# Side-chain changes in a minibinder against GreA

An arginine flanked by methionine and isoleucine side chains marked the helical part of the binding site on GreA, a bacterial transcription elongation factor. Nearby loops supplied much of the remaining surface.

Target sequence: MPRVPITKEGFERLKIELQRLQRDERPMVIRAIEEARSHGDISENAEYEAAKEKQAMIEGRIQDLCQKMGECEIVEPSDNDNGRAIFGSTVVVEDTETGEVTSYRLVGPYEADVQSGTISVVSPLGKALIGKEEGEEIRVQTPKGVRNIEVLEIRN

Starting minibinder, 66 residues: GDDEELTPEEREEVAEILKEYIEEIAKEYGEDLADRLRREAKILMSLGFTRKEAKRILRQFENYLV

Co-folded model of the target and the binder:
């Protein structure tokens, strides 16, 4: 039974999206189906078929989120990290070719958003950072190219 | 603005970007994950998305590639 790590905040975001689908999207599409049935011409038939397709997609997304949430284990950062990057760590890195300094928090795949400063522990960069110490230089091969980075700081 | 639904042209552009991301994910992670993500992308694209939601979904898939 594989468990997927996630932060408490990330799990709550999944829960909120699931609730939105269940409370907002699902009832809305049910009403759209009922409205389509109340009409009696060909355009209403097309409207009905479109609403049924959307219903199937909404139910599929609900099932997908339920499955993801069932796979997740909420992971709290450990005090026993020995100064190494672990799940939940914030890692400050420098691109040694450009000098750009970036801060990343290491999180689970279902919550990561690089624009918000989080990266998945299963991404190429995330995998490379787990277990590293301050001062380590890392060459990371990603689908977008090779990155040469130095770990400047680890915040646990 | 970002709260507006995507135009048909914008939806097609988003779909193409997701397809490209998923193809790269397949190379890095294998086809089983890519197939799961193709199904997820189809579901997400079937909903009426704003530009803000489209950006969020694109970043979600892009994160596999960082």
């Amino acid at each position: 039974m594989p468990r997927v790590p996630i932060t408490k905040e990330g799990f709550e975001r999944l829960k909120i999206e699931l609730q939105r689908l269940q409370r907002d999207e699902r009832p809305m599409v049910i009403r759209a189906i009922e409205e389509a049935r109340s009409h009696g011409d060909i355009s209403e038939n097309a409207e009905y078929e479109a609403a049924k397709e959307k219903q199937a997609m909404i139910e599929g997304r609900i099932q997908d989120l339920c499955q993801k949430m069932g796979e997740c284990e909420i992971v709290e950062p450990s005090d026993n990290d020995n100064g190494r990057a672990i799940f939940g760590s914030t890692v400050v890195v420098e691109d040694t070719e450009t000098g750009e300094v970036t801060s990343y928090r290491l999180v689970g795949p279902y919550e990561a958003d690089v624009q918000s400063g989080t990266i998945s522990v299963v991404s190429p960069l995330g995998k490379a950072l787990i277990g590293k110490e301050e001062g380590e230089e890392i060459r990371v091969q990603t689908p977008k190219g090779v990155r040469n980075i130095e770990v400047l700081e680890i915040r646990n | 603005g970002d709260d507006e639904e995507l135009t048909p042209e914008e939806r097609e552009e988003v779909a193409e970007i997701l397809k490209e991301y998923i193809e790269e994910i397949a190379k890095e992670y294998g086809e089983d994950l890519a197939d799961r993500l193709r199904r997820e992308a189809k579901i997400l694209m079937s909903l009426g998305f704003t530009r803000k939601e489209a950006k969020r979904i694109l970043r979600q898939f892009e994160n596999y590639l960082v």

Every structure was predicted and every binding outcome inferred from those predictions, with nothing measured. Binder helix 2 lay against the target helix carrying that arginine, R61, while helices 1 and 3 reached the loops. Each mutant was compared with the reference, the best design at that point, and changes were carried forward only where stated.

## Polar positions on the three helices

The N63L change replaced a helix 3 asparagine that rested on target A112 and hydrogen-bonded to the backbone of T118 and S120. Predicted binding was far weaker. The mutant could not be placed reliably on the target, so contacts offered no explanation, although a branched leucine may have fitted poorly so near the target backbone.

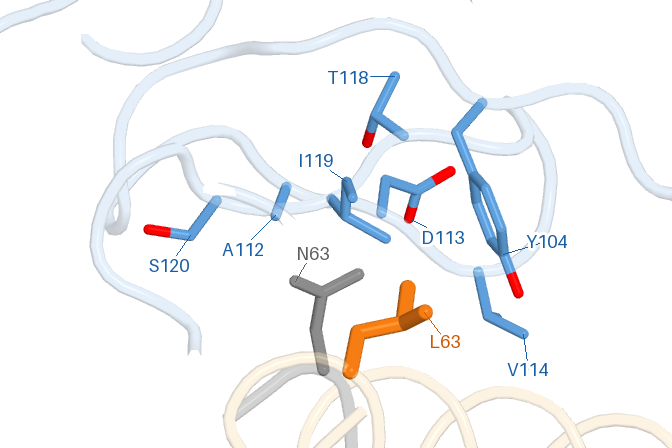
N63L near target A112, T118 and S120, with the old side chain gray, the new one orange and target residues blue. Each close-up shows one of several predicted models, with close polar atoms joined by dashes; the text follows the consensus of the predictions, so the two can differ.

On binder helix 1, E24V replaced a glutamate that only grazed target P143. The modelled interface was about as good as before. Valine packed against P143 and binder L65 gained contact with target K144, but the loss of polar bonds from binder Y29 and E62 may have offset this.

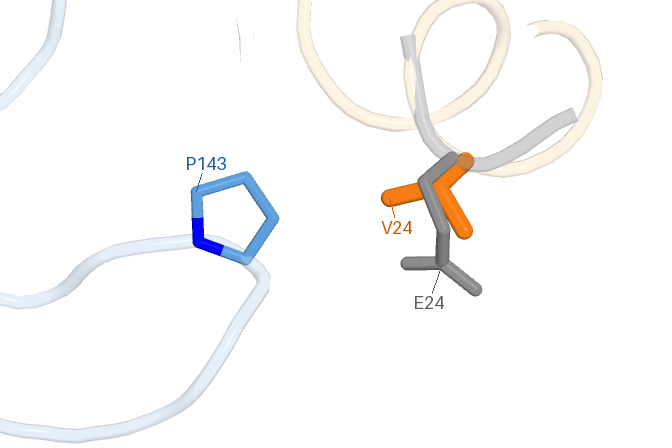
E24V beside target P143.

E40K reversed the charge of a helix 2 glutamate that formed a salt bridge with target K68 and lay near the like-charged D64. The change was computed to be unfavorable, and no dependable bound arrangement emerged. Repulsion from target K68 and R61 probably outweighed any attraction to D64.

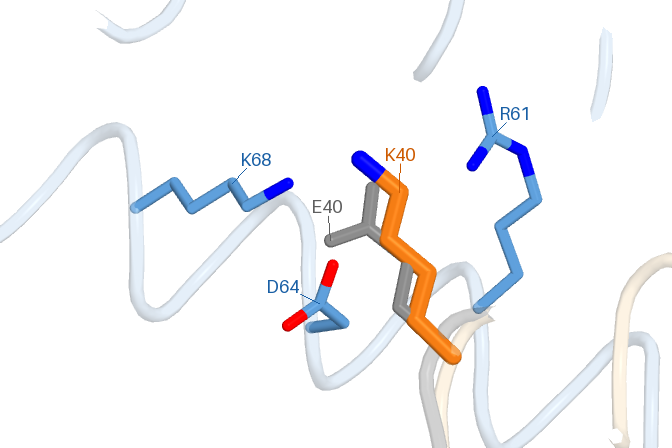
E40K laid onto the reference pose, with target R61, D64 and K68.

In helix 3, R59Y replaced an arginine that paired with target D113 and lay against Q115. Predicted binding was essentially unchanged. Tyrosine kept the Q115 contact without the salt bridge, suggesting that this charge pair contributed little overall.

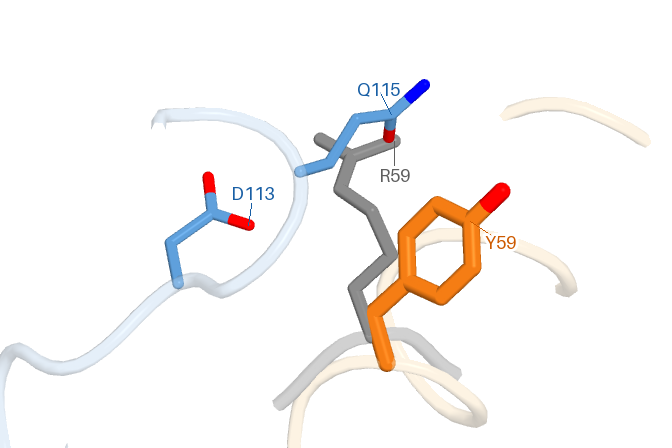
R59Y with target D113 and Q115.

## The helix 2 face and the V122 contact

S46G removed a helix 2 serine side chain that rested on target M57. The modelled interface improved, and this mutant became the reference. Glycine only brushed target K54 and M57, while binder R56 no longer sat near the like-charged target R61. Removing the side chain may have let the binder settle more comfortably.

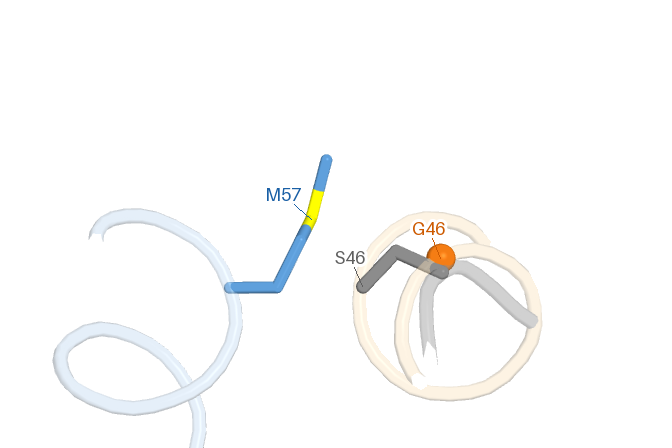
S46G beside target M57.

The adjacent binder leucine, nestled among target K54, M57, I58 and R61, was made polar by L47Q. Predicted binding was weaker. Glutamine made only marginal contact with M57, and binder I43 also lost its packing there. This patch of hydrophobic residues and aliphatic lysine and arginine stems appeared to need a nonpolar partner.

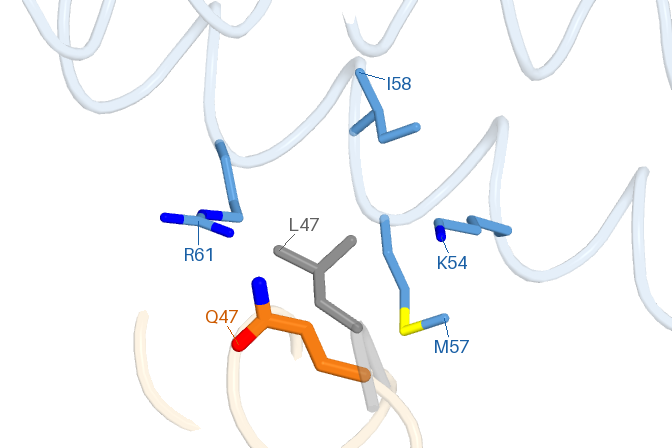
L47Q among target K54, M57, I58 and R61.

Y29Q replaced a helix 1 tyrosine that lay against target V122 and hydrogen-bonded to its backbone. The modelled interface deteriorated. Glutamine still touched V122 but lacked the hydrogen bond, perhaps because of its shorter reach, and binder L47 lost contact with target I58.

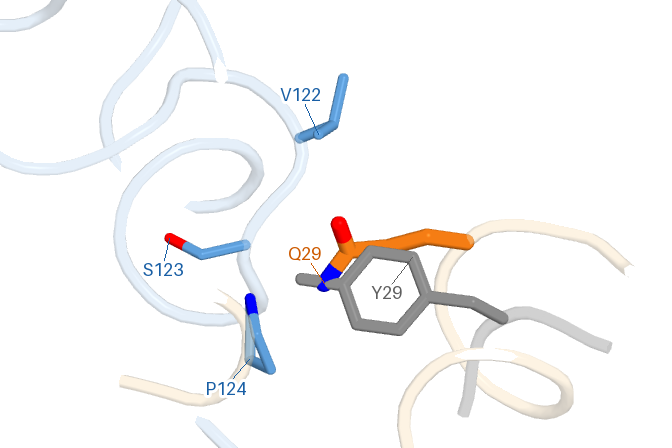
Y29Q with target V122, S123 and P124.

In the S46G reference, binder E40 formed salt bridges with target R61 and K68, still close to D64. Replacing it with a bulky aromatic residue, E40W, was computed to be strongly unfavorable. Tryptophan packed against D64 and hydrogen-bonded to it, but binder I43 lost contact with target M57 and R61, and binder L44 with R61. The ring probably disturbed neighboring packing in addition to removing the charge.

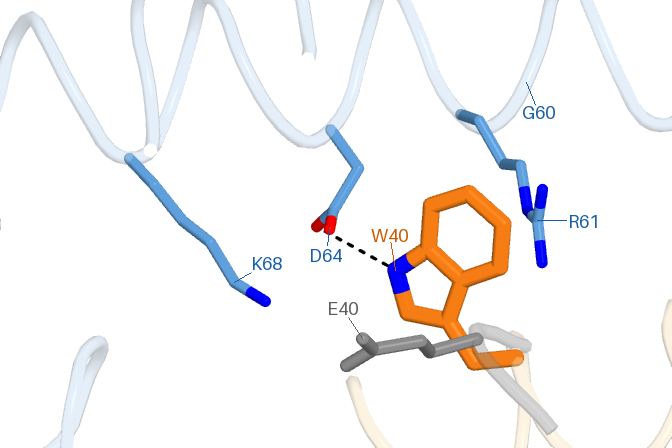
E40W with target G60, R61, D64 and K68.

E40R put a long, positive side chain in place of the same partner of target R61 and K68. Predicted binding was much weaker, and the binder's placement became uncertain. As with lysine, repulsion from these basic residues was a likely cause.

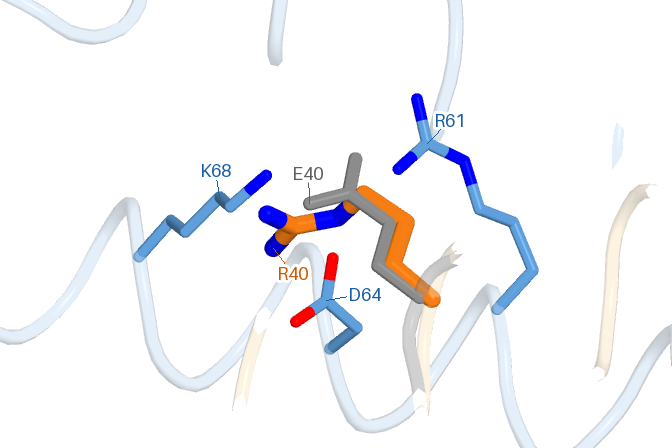
E40R laid onto the reference pose, with target R61, D64 and K68.

E40Q kept the approximate shape of the bridging glutamate while neutralizing it. With this change the modelled interface deteriorated. Glutamine hydrogen-bonded to target D64, but the salt bridges disappeared, as did the packing of binder L44 on target R61 and binder L47 on target I58. The similarity in size pointed to the negative charge itself as important.

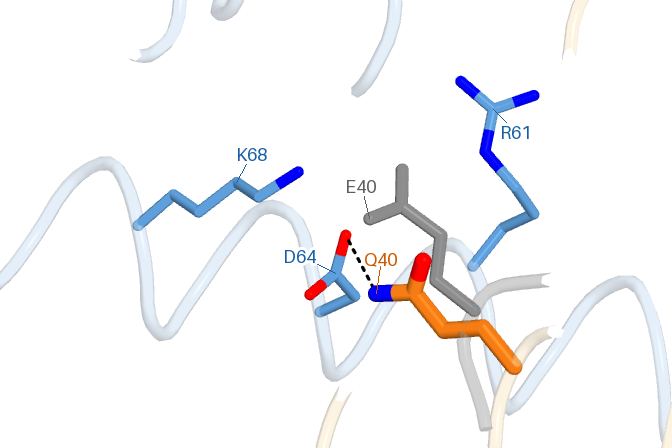
E40Q with target R61, D64 and K68.

## The binder's C-terminal end and the target loops

N63A shortened the helix 3 asparagine, which in this reference touched target D113 and hydrogen-bonded to the backbone of A112 and V114. Predicted binding was stronger, and N63A joined S46G in the reference. Alanine sat against A112 without those hydrogen bonds. Taken with the leucine mutant, this suggested a tight space where small size mattered more than polarity.

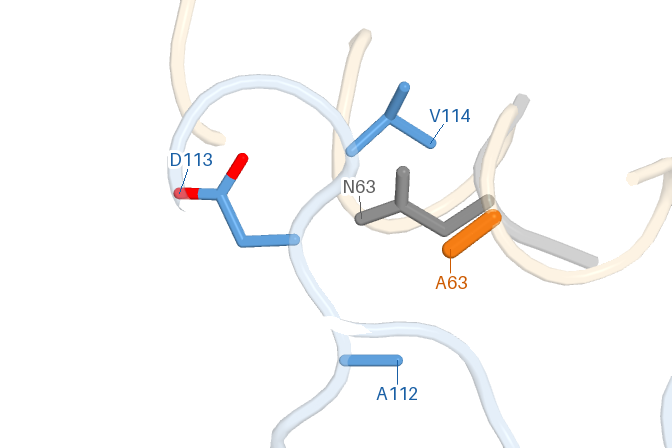
N63A with target A112, D113 and V114.

V66F enlarged the binder's terminal valine, which contacted target V114 and I119 and shared a backbone hydrogen bond with L125. The change was computed to be roughly neutral. Phenylalanine kept the V114 contact and the backbone bond while exchanging I119 for K144, apparently an even trade.

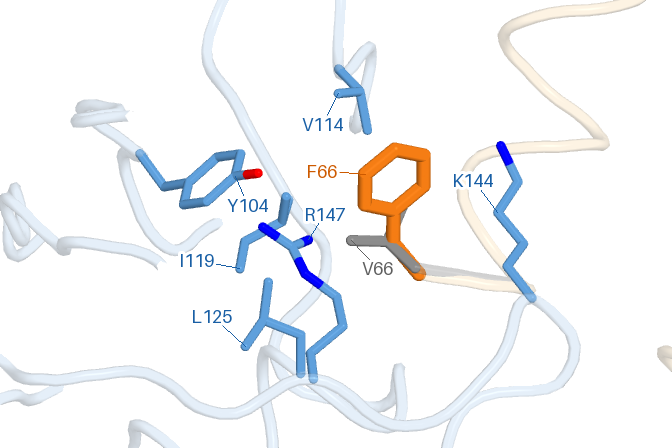
V66F with target V114, I119, L125 and K144.

## The interface rim and the surroundings of R61

One mutant combined E24Q, at the helix 1 glutamate that skimmed target P143, with F49E, at a binder loop residue lacking any persistent target contact. The modelled interface improved greatly, and both changes entered the reference. Q24 packed against P143, and E49 lay at the fringe of target K54. Binder R39 gained a hydrogen bond to target Q63, and binder E40 no longer sat close to target D64. Better packing or attraction to K54 may have helped, but neither change was tested alone, so the credit could not be divided.

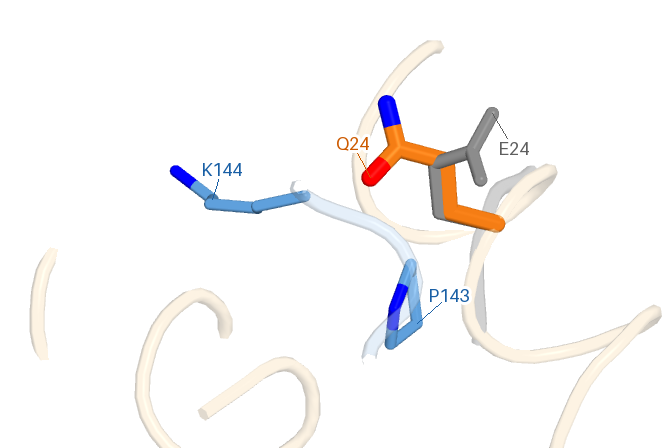
E24Q with target P143 and K144.

L47S placed a small polar residue where binder L47 had covered target M57, I58 and R61. This mutant had far weaker predicted binding. Serine scarcely reached target E53 and M57, and binder R39 lost its bonds to target Q63 and D64. As with glutamine, the likely cost was lost hydrophobic packing.

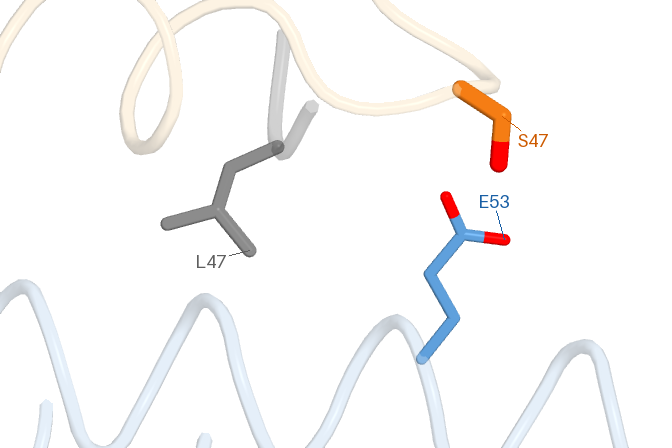
L47S near target E53, with the earlier binder laid onto the new pose.

R59A truncated the helix 3 arginine, then salt-bridged to target D113 and hydrogen-bonded to Q115. The modelled interface neither improved nor deteriorated appreciably. Alanine still touched Q115, and binder E62 took over from V66 against target V114. Together with the tyrosine mutant, this implied that the arginine was dispensable.

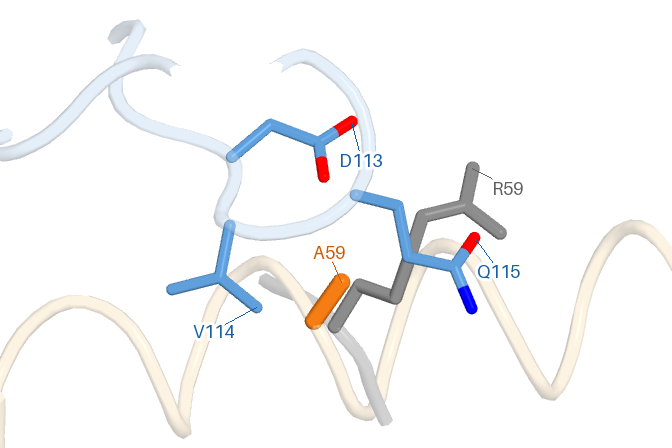
R59A with target D113, V114 and Q115.

E40W was paired with Q60D, replacing both the binder glutamate that bridged target R61 and K68 and a helix 3 glutamine in glancing contact with K68. The pair was computed to be highly unfavorable and gave no trustworthy pose. The earlier E40W result suggested that tryptophan could account for this, leaving the effect of Q60D unresolved.

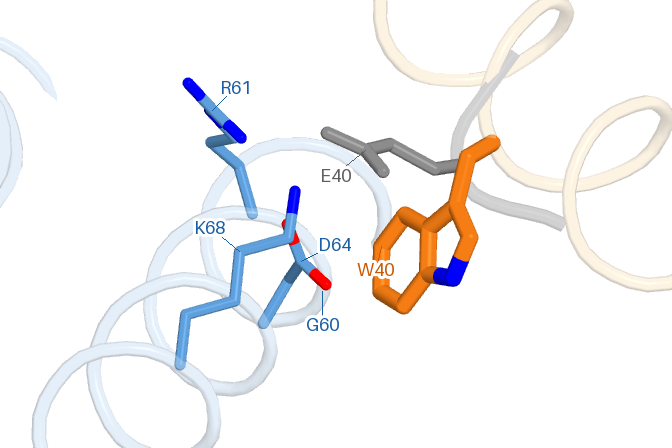
E40W of the double mutant, with target G60, R61, D64 and K68.

On helix 1, E28I replaced a glutamate that leaned on target P124. Predicted binding stayed about the same. Isoleucine contacted target P143 instead, so one proline contact may have substituted for the other.

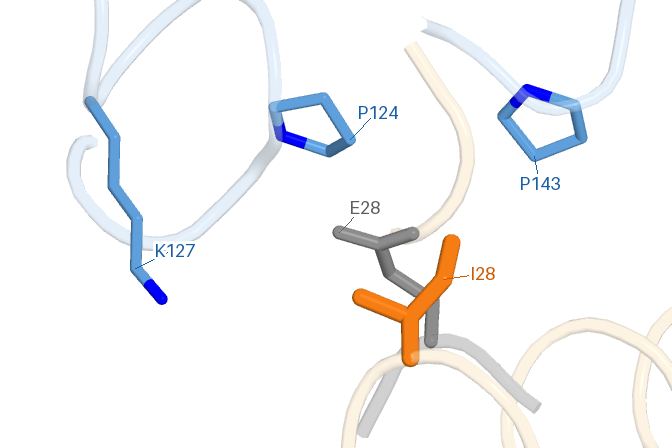
E28I with target P124, K127 and P143.

L44D introduced an acid where a helix 2 leucine had rested against target R61. The modelled interface deteriorated. Aspartate formed a salt bridge with R61, but binder E40 lost its own, and binder R39 lost its hydrogen bond to target Q63. The new acid seemed to compete with E40 while sacrificing nonpolar contact.

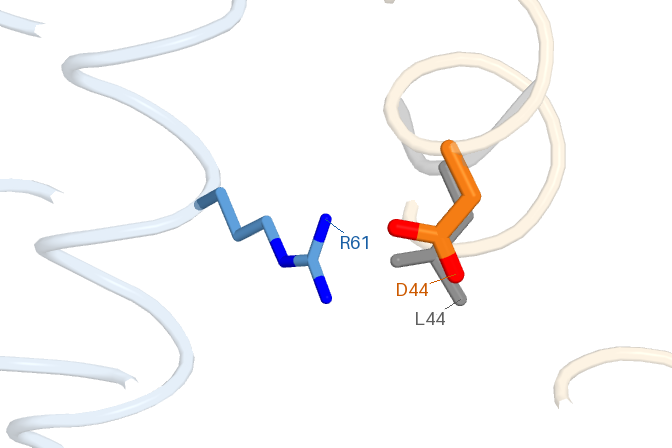
L44D beside target R61.

## The whole interface

The best design carried E24Q, S46G, F49E and N63A, and its predicted binding was far stronger than that of the starting design.

Final sequence: GDDEELTPEEREEVAEILKEYIEQIAKEYGEDLADRLRREAKILMGLGETRKEAKRILRQFEAYLV

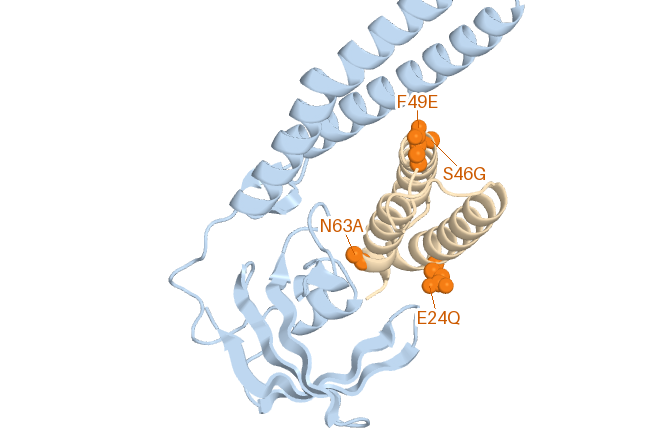
The final complex, with the target pale blue, the binder pale orange and side chains that differ from the start as orange spheres.

The predictions favored a binder that met target R61 with both charge and nonpolar packing: glutamate at position 40 to bridge R61 and K68, leucine at 44 against R61, and leucine at 47 over M57, I58 and R61. They also favored tyrosine at binder position 29 against target V122, and small residues at close approaches, namely glycine at 46 and alanine at 63. Binder Q24 and E49 were supported only as a pair, while positions 28, 59 and 66 tolerated the replacements tried.

The changes to avoid, according to the models, were neutral or positive residues at binder position 40, polar residues at 47, aspartate at 44, glutamine at 29 and leucine at 63. Around target R61, a new hydrogen bond or salt bridge was not predicted to compensate for disrupting the existing charge pairs and hydrophobic contacts.